# Reading a nanobody interface with RelE, edit by edit

The target was the addiction module toxin RelE from Methylobacteriaceae: MRIFLPLDFAKRAAKQKVTDNDLREAVARAERDLIDARLGLALIKQRIPRAGQGRSGGFRSIIVYKRGTIAIFLHLFAKNARANLTKTETQVFRDLAATLASLSDEALERVAAAQSWRRIDDGKRDDALPQ

The starting nanobody, numbered sequentially rather than by an antibody scheme: EVQLVESGGGVVQPGGSLRLSCAASGFNLEFYNMYWYRQAAGIERELIASIVGIIFRNYADSVKGRFTISRDNSENTMYLQMNSLRAEDTGLYYCVKTKKPRIGNLGGPLVWGQGTLVTVSS

Nothing was measured; all structures and effects on binding were predicted by a model.

## Trial 1: N28D/I54L

The N28D/I54L variant, modelled with the target, was seemingly a weaker binder than the start and was dropped. In CDR2, L54 met target V92, F93 and L96 just as isoleucine had. In CDR1, the previously unengaged position 28 gained a salt bridge to target R82 but brought negative charge near target E89. Binder S74 also lost its hydrogen bond to target K15. Either edit could have been responsible.

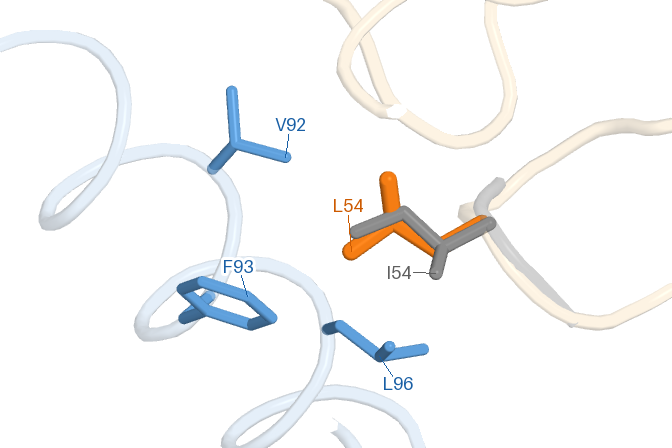
I54L beside target V92, F93 and L96, with the old side chain gray, the new one orange and target residues blue. These views use one predicted model apiece and draw its polar contacts as dashes; the text goes by what most predictions agree on, which may be fewer bonds.

## Trial 2: F56Y

With F56Y, the binder was predicted to grip the target far worse, so the starting design stayed. F56 in CDR2 had rested against target L96, V111 and Q115, whereas the variant could not be placed reliably. Tyrosine adds only a hydroxyl, suggesting that this largely nonpolar site had little tolerance for extra length or polarity.

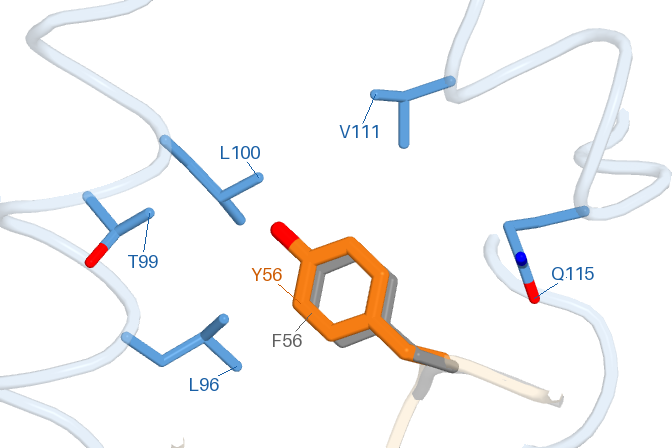
F56Y among target L96, T99, L100, V111 and Q115.

## Trial 3: I54P/F56L

I54P/F56L was expected to weaken the complex greatly and was discarded. The original CDR2 pair had covered target V92, F93, L96, V111 and Q115; the variant had no dependable binding position. Proline may have distorted the loop, and leucine may have filled the ring's space poorly, but their effects could not be separated.

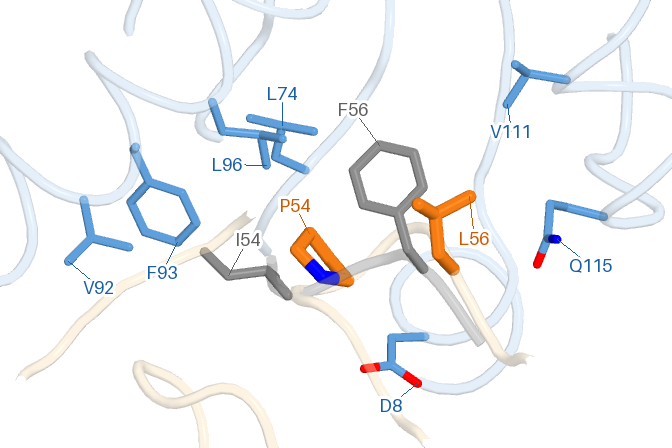
I54P/F56L with nearby target residues, including V92, F93, L96 and V111.

## Trial 4: F56L/R57Q

Under F56L/R57Q, predicted binding deteriorated sharply, and the start remained the best design so far. Next to the F56 ring, binder R57 had touched target L7, formed a salt bridge with target D8 and made a backbone hydrogen bond to target Q115. No trustworthy arrangement emerged for the variant. F56L, shared with the previous trial, was a plausible cause, although it was not isolated.

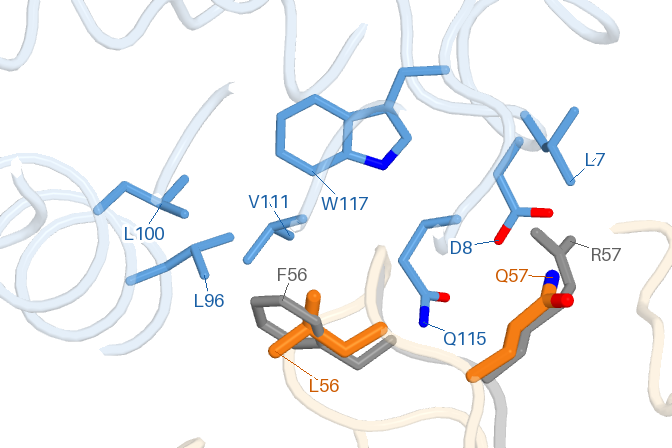
F56L/R57Q near target L7, D8, L96, V111 and Q115.

## Trial 5: R57L

Swapping in R57L left the nanobody predicted to bind much like the start, and the edit was not kept. Leucine gave up the contacts with target L7 and D8 but preserved the backbone hydrogen bond to target Q115. The bond from binder S74 to target K15 also disappeared. The arginine side chain thus seemed dispensable, which cast more suspicion on F56L in trial 4.

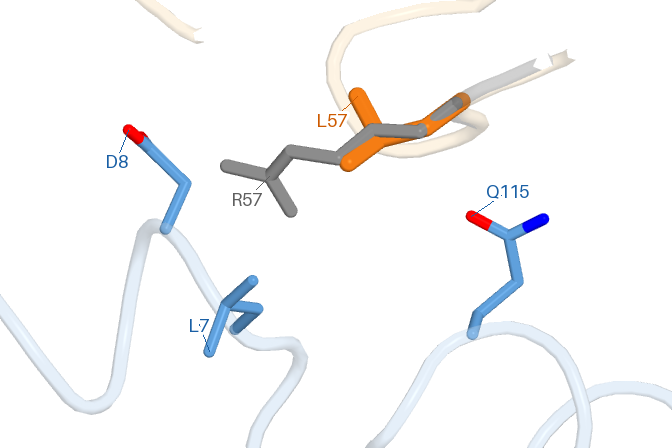
R57L beside target L7, D8 and Q115.

## Trial 6: F56T

The modelled F56T variant appeared to be a much weaker binder and was set aside. Its position on the target was uncertain, so no new contacts could be read. Small, polar threonine probably could not replace the broad surface that phenylalanine had laid against target L96, V111 and Q115.

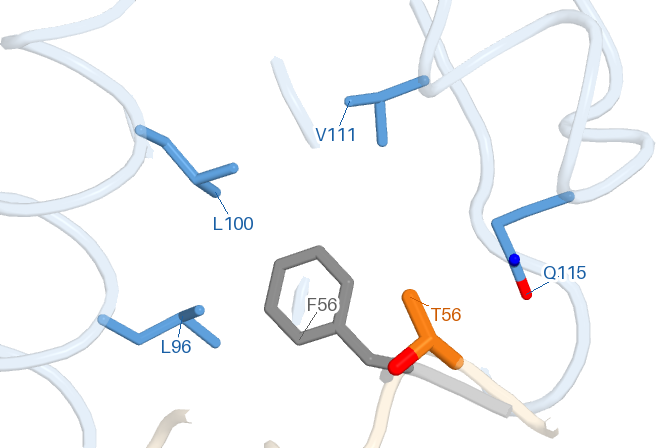
F56T among target L96, L100, V111 and Q115.

## Trial 7: F31L/I55Y

With F31L/I55Y, the computed grip on the target was far worse, and the start again stood. F31 in CDR1 had leaned on target E89 and F93, while I55 in CDR2 had nestled among target P6, L74, L96 and W117. The variant found no convincing placement. Tyrosine may have crowded that hydrophobic pocket, though losing the ring at binder position 31 could also have mattered.

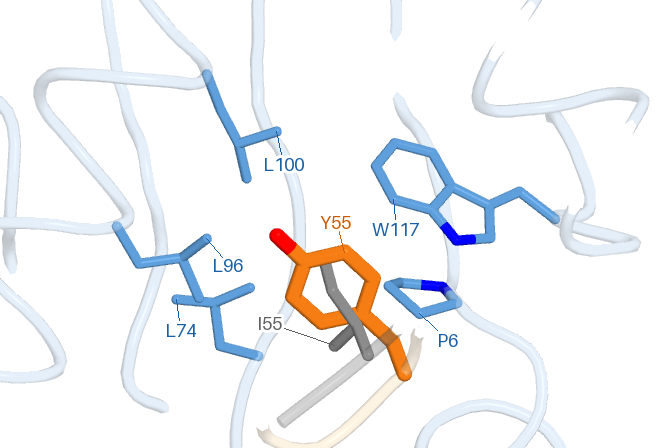
I55Y among target P6, L74, L96, L100 and W117.

## Trial 8: G53R

G53R was expected to strengthen the complex greatly, and the variant became the best design so far. Glycine in CDR2 had only grazed target L96. Arginine reached along the same target helix, forming a salt bridge with D95, hydrogen bonding to its backbone, and both lying against and hydrogen bonding to T99.

These gains apparently outweighed the loss of binder D72's salt bridge to target K15 and binder I103's contact with target L96. A long, positive hydrogen bond donor seemed well suited to this polar edge of the hydrophobic patch.

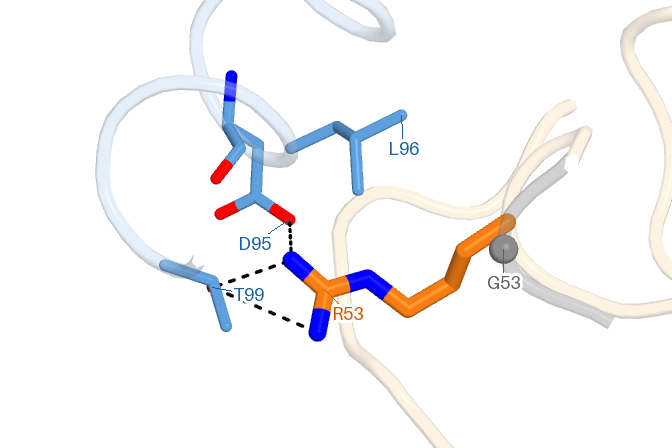
G53R beside target D95, L96 and T99.

## Trial 9: N28D

With N28D added to the G53R design, predicted binding held steady, and the edit was not retained. Asparagine had brushed target E89, and aspartate put a like charge near it. Elsewhere, binder D72 regained its salt bridge to target K15. These effects may have cancelled, or both may have been small.

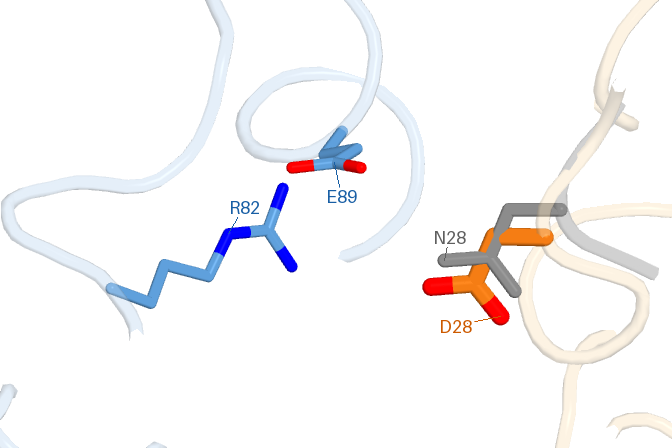
N28D near target R82 and E89.

## Trial 10: I54V

Swapping in I54V gave about the same predicted binding, so the G53R design stayed. In that design, isoleucine had contacted target V92 and F93; the shorter valine kept only F93. The position evidently tolerated a slightly smaller branched, nonpolar side chain.

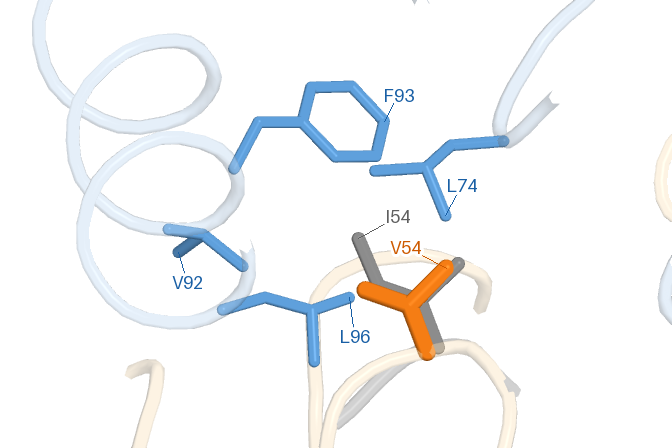
I54V among target L74, V92, F93 and L96.

## Trial 11: E30M/I103S

The E30M/I103S variant, modelled in the complex, was seemingly a stronger binder, and both edits were carried forward with G53R. In CDR1, methionine exchanged glutamate's hydrogen bond to target H75 for packing against target H75 and F93. In CDR3, serine gave up isoleucine's contacts with target Q91, V92 and D95 and found no lasting partner. A flexible, nonpolar chain against aromatic rings offered a plausible explanation, but neither edit was tested alone.

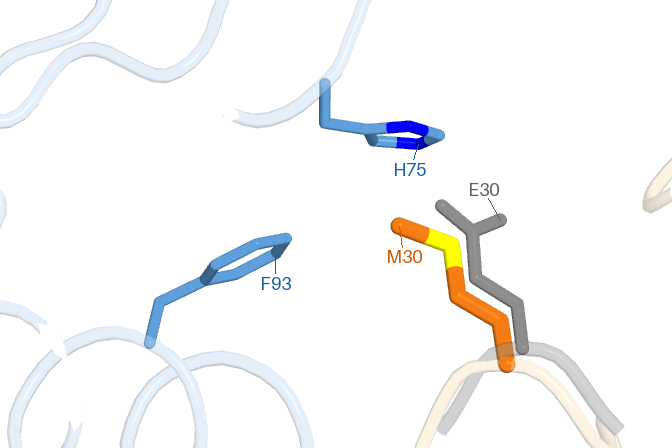
E30M beside target H75 and F93.

## Trial 12: N58Y

With N58Y, the binder was predicted to grip about as well as the best design so far, and the edit was left out. Asparagine and tyrosine alike only skimmed target Q115 from this CDR2 position, so the larger ring apparently found no useful surface to cover.

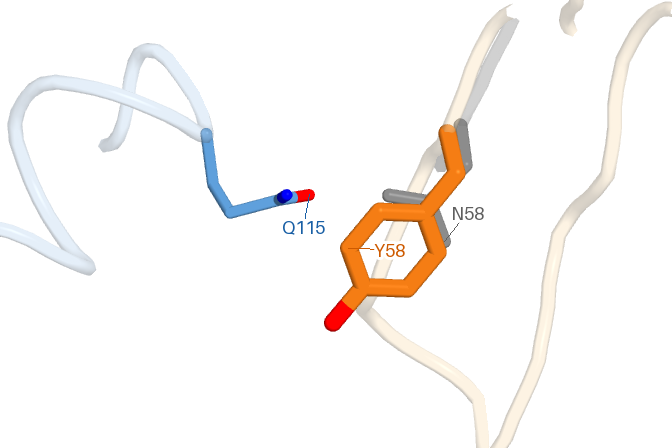
N58Y near target Q115.

## Trial 13: R57K/P101G

R57K/P101G was expected to leave the strength of the complex essentially unchanged and was not adopted. Lysine kept the salt bridge to target D8 and the backbone bond to target Q115 but lost target L7. In CDR3, glycine traded proline's packing against target T88 for a glancing contact with target V92. Binder framework residue R71 switched from a salt bridge to a backbone hydrogen bond with target D8. Together, these shifts seemed to matter little.

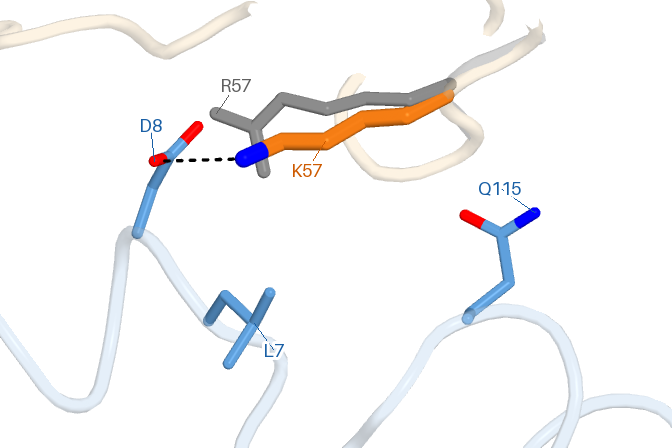
R57K beside target L7, D8 and Q115.

## Trial 14: R57L

When R57L was made in the E30M/G53R/I103S design, computed binding held steady, and arginine stayed. As in trial 5, leucine lost target L7 and D8 while keeping the backbone bond to target Q115; here binder I54 also lost touch with target L96. A backbone bond needs no particular side chain, which may explain this position's tolerance.

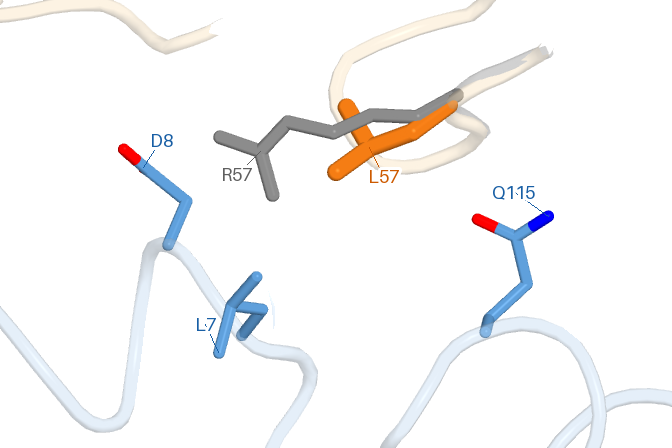
R57L with target L7, D8 and Q115.

## Trial 15: N28T

Swapping in N28T left predicted binding level with the best design so far, which was retained. Asparagine had lightly touched target E89, and threonine made similarly faint contact with target R82 and E89. Like trial 9, this suggested that binder position 28 contributed little from the rim of the interface.

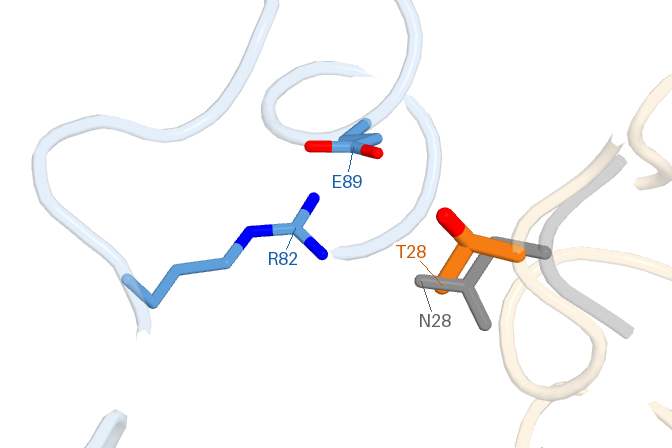
N28T near target R82 and E89.

## Trial 16: F56E

The F56E variant, modelled with the target, appeared to be a weaker binder and was rejected. Glutamate lost the ring's packing against target L96 and V111 and scarcely reached target Q115. Binder R53 also lost its hydrogen bonds to target T99 and the backbone of target D95. A charge probably suited this nonpolar site poorly, and the ring may also have steadied the rest of CDR2.

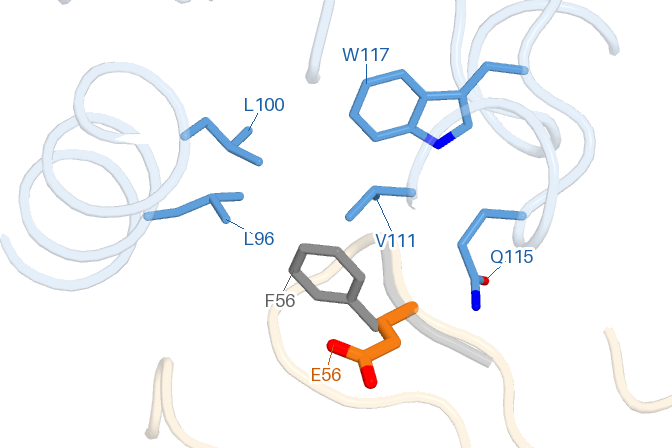
F56E among target L96, L100, V111, Q115 and W117.

## Trial 17: R102A

R102A was expected to strengthen the complex and joined the best design so far. Arginine in CDR3 had lain against target Q91 and V92 and formed a salt bridge with target D95, whereas alanine merely brushed V92. The contacts did not explain the gain. One untested possibility was that binder R102 had competed with binder R53 for target D95.

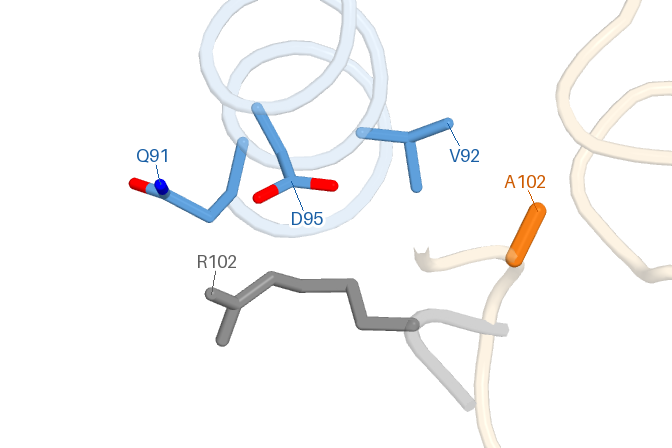
R102A beside target Q91, V92 and D95.

## Trial 18: M30R

Under M30R, predicted binding deteriorated against the best design so far, so methionine stayed. Arginine still lay against target H75 and added hydrogen bonds to it and to the backbone of target L74, but lost target F93. Since the original glutamate had also bonded to H75 without covering F93, nonpolar contact with that ring seemed more valuable here than hydrogen bonds.

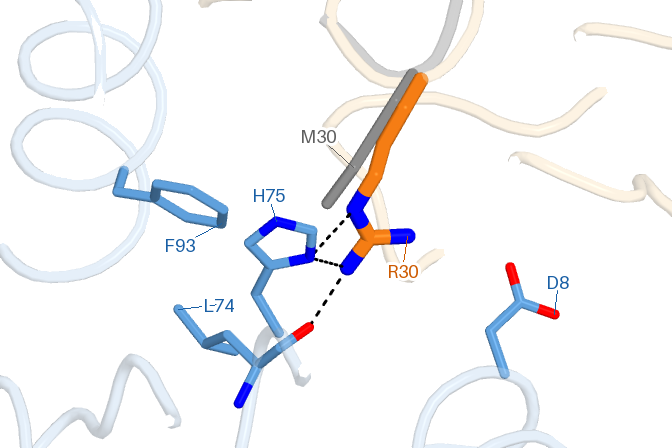
M30R among target D8, L74, H75 and F93.

## The final design and what RelE wanted from a binder

The best design overall carried E30M/G53R/R102A/I103S and was predicted to bind far better than the start, with a confidently modelled interface.

Its sequence was: EVQLVESGGGVVQPGGSLRLSCAASGFNLMFYNMYWYRQAAGIERELIASIVRIIFRNYADSVKGRFTISRDNSENTMYLQMNSLRAEDTGLYYCVKTKKPASGNLGGPLVWGQGTLVTVSS

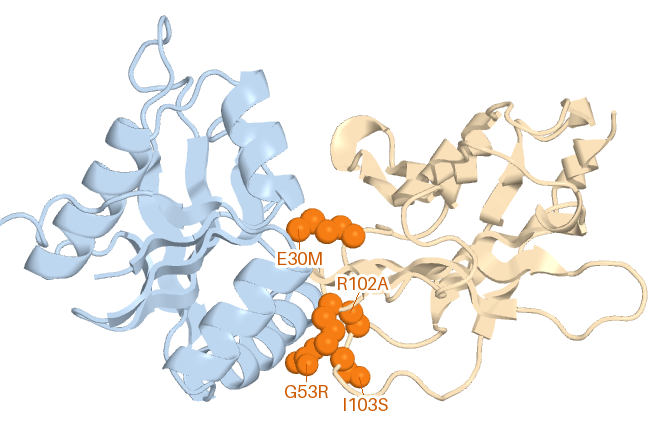
The whole final complex, with the target pale blue, the binder pale orange and side chains that differ from the start as orange spheres.

The predictions favored a hydrophobic CDR2 core against the target helix bearing V92, F93 and L96 and the surface beside it. Binder position 56 called for phenylalanine, as every variant replacing it fared worse. Position 54 accepted isoleucine or valine. Binder I55 and F31 seemed worth preserving, although they were only changed together.

Around that core, the predictions favored arginine at binder position 53, which in the final model hydrogen bonded to target T99 and the backbone of target D95. They also favored methionine at 30 against target H75 and F93, and alanine over arginine at 102. Serine at 103 came with an improvement, but its own effect was unknown. Binder positions 28, 57 and 58 tolerated the single edits tried.

The predictions argued against smaller, polar or charged replacements at binder position 56, against arginine at 30 and, less certainly, against proline at 54 or tyrosine at 55. Added polar contacts were no substitute for keeping the target's nonpolar patch covered.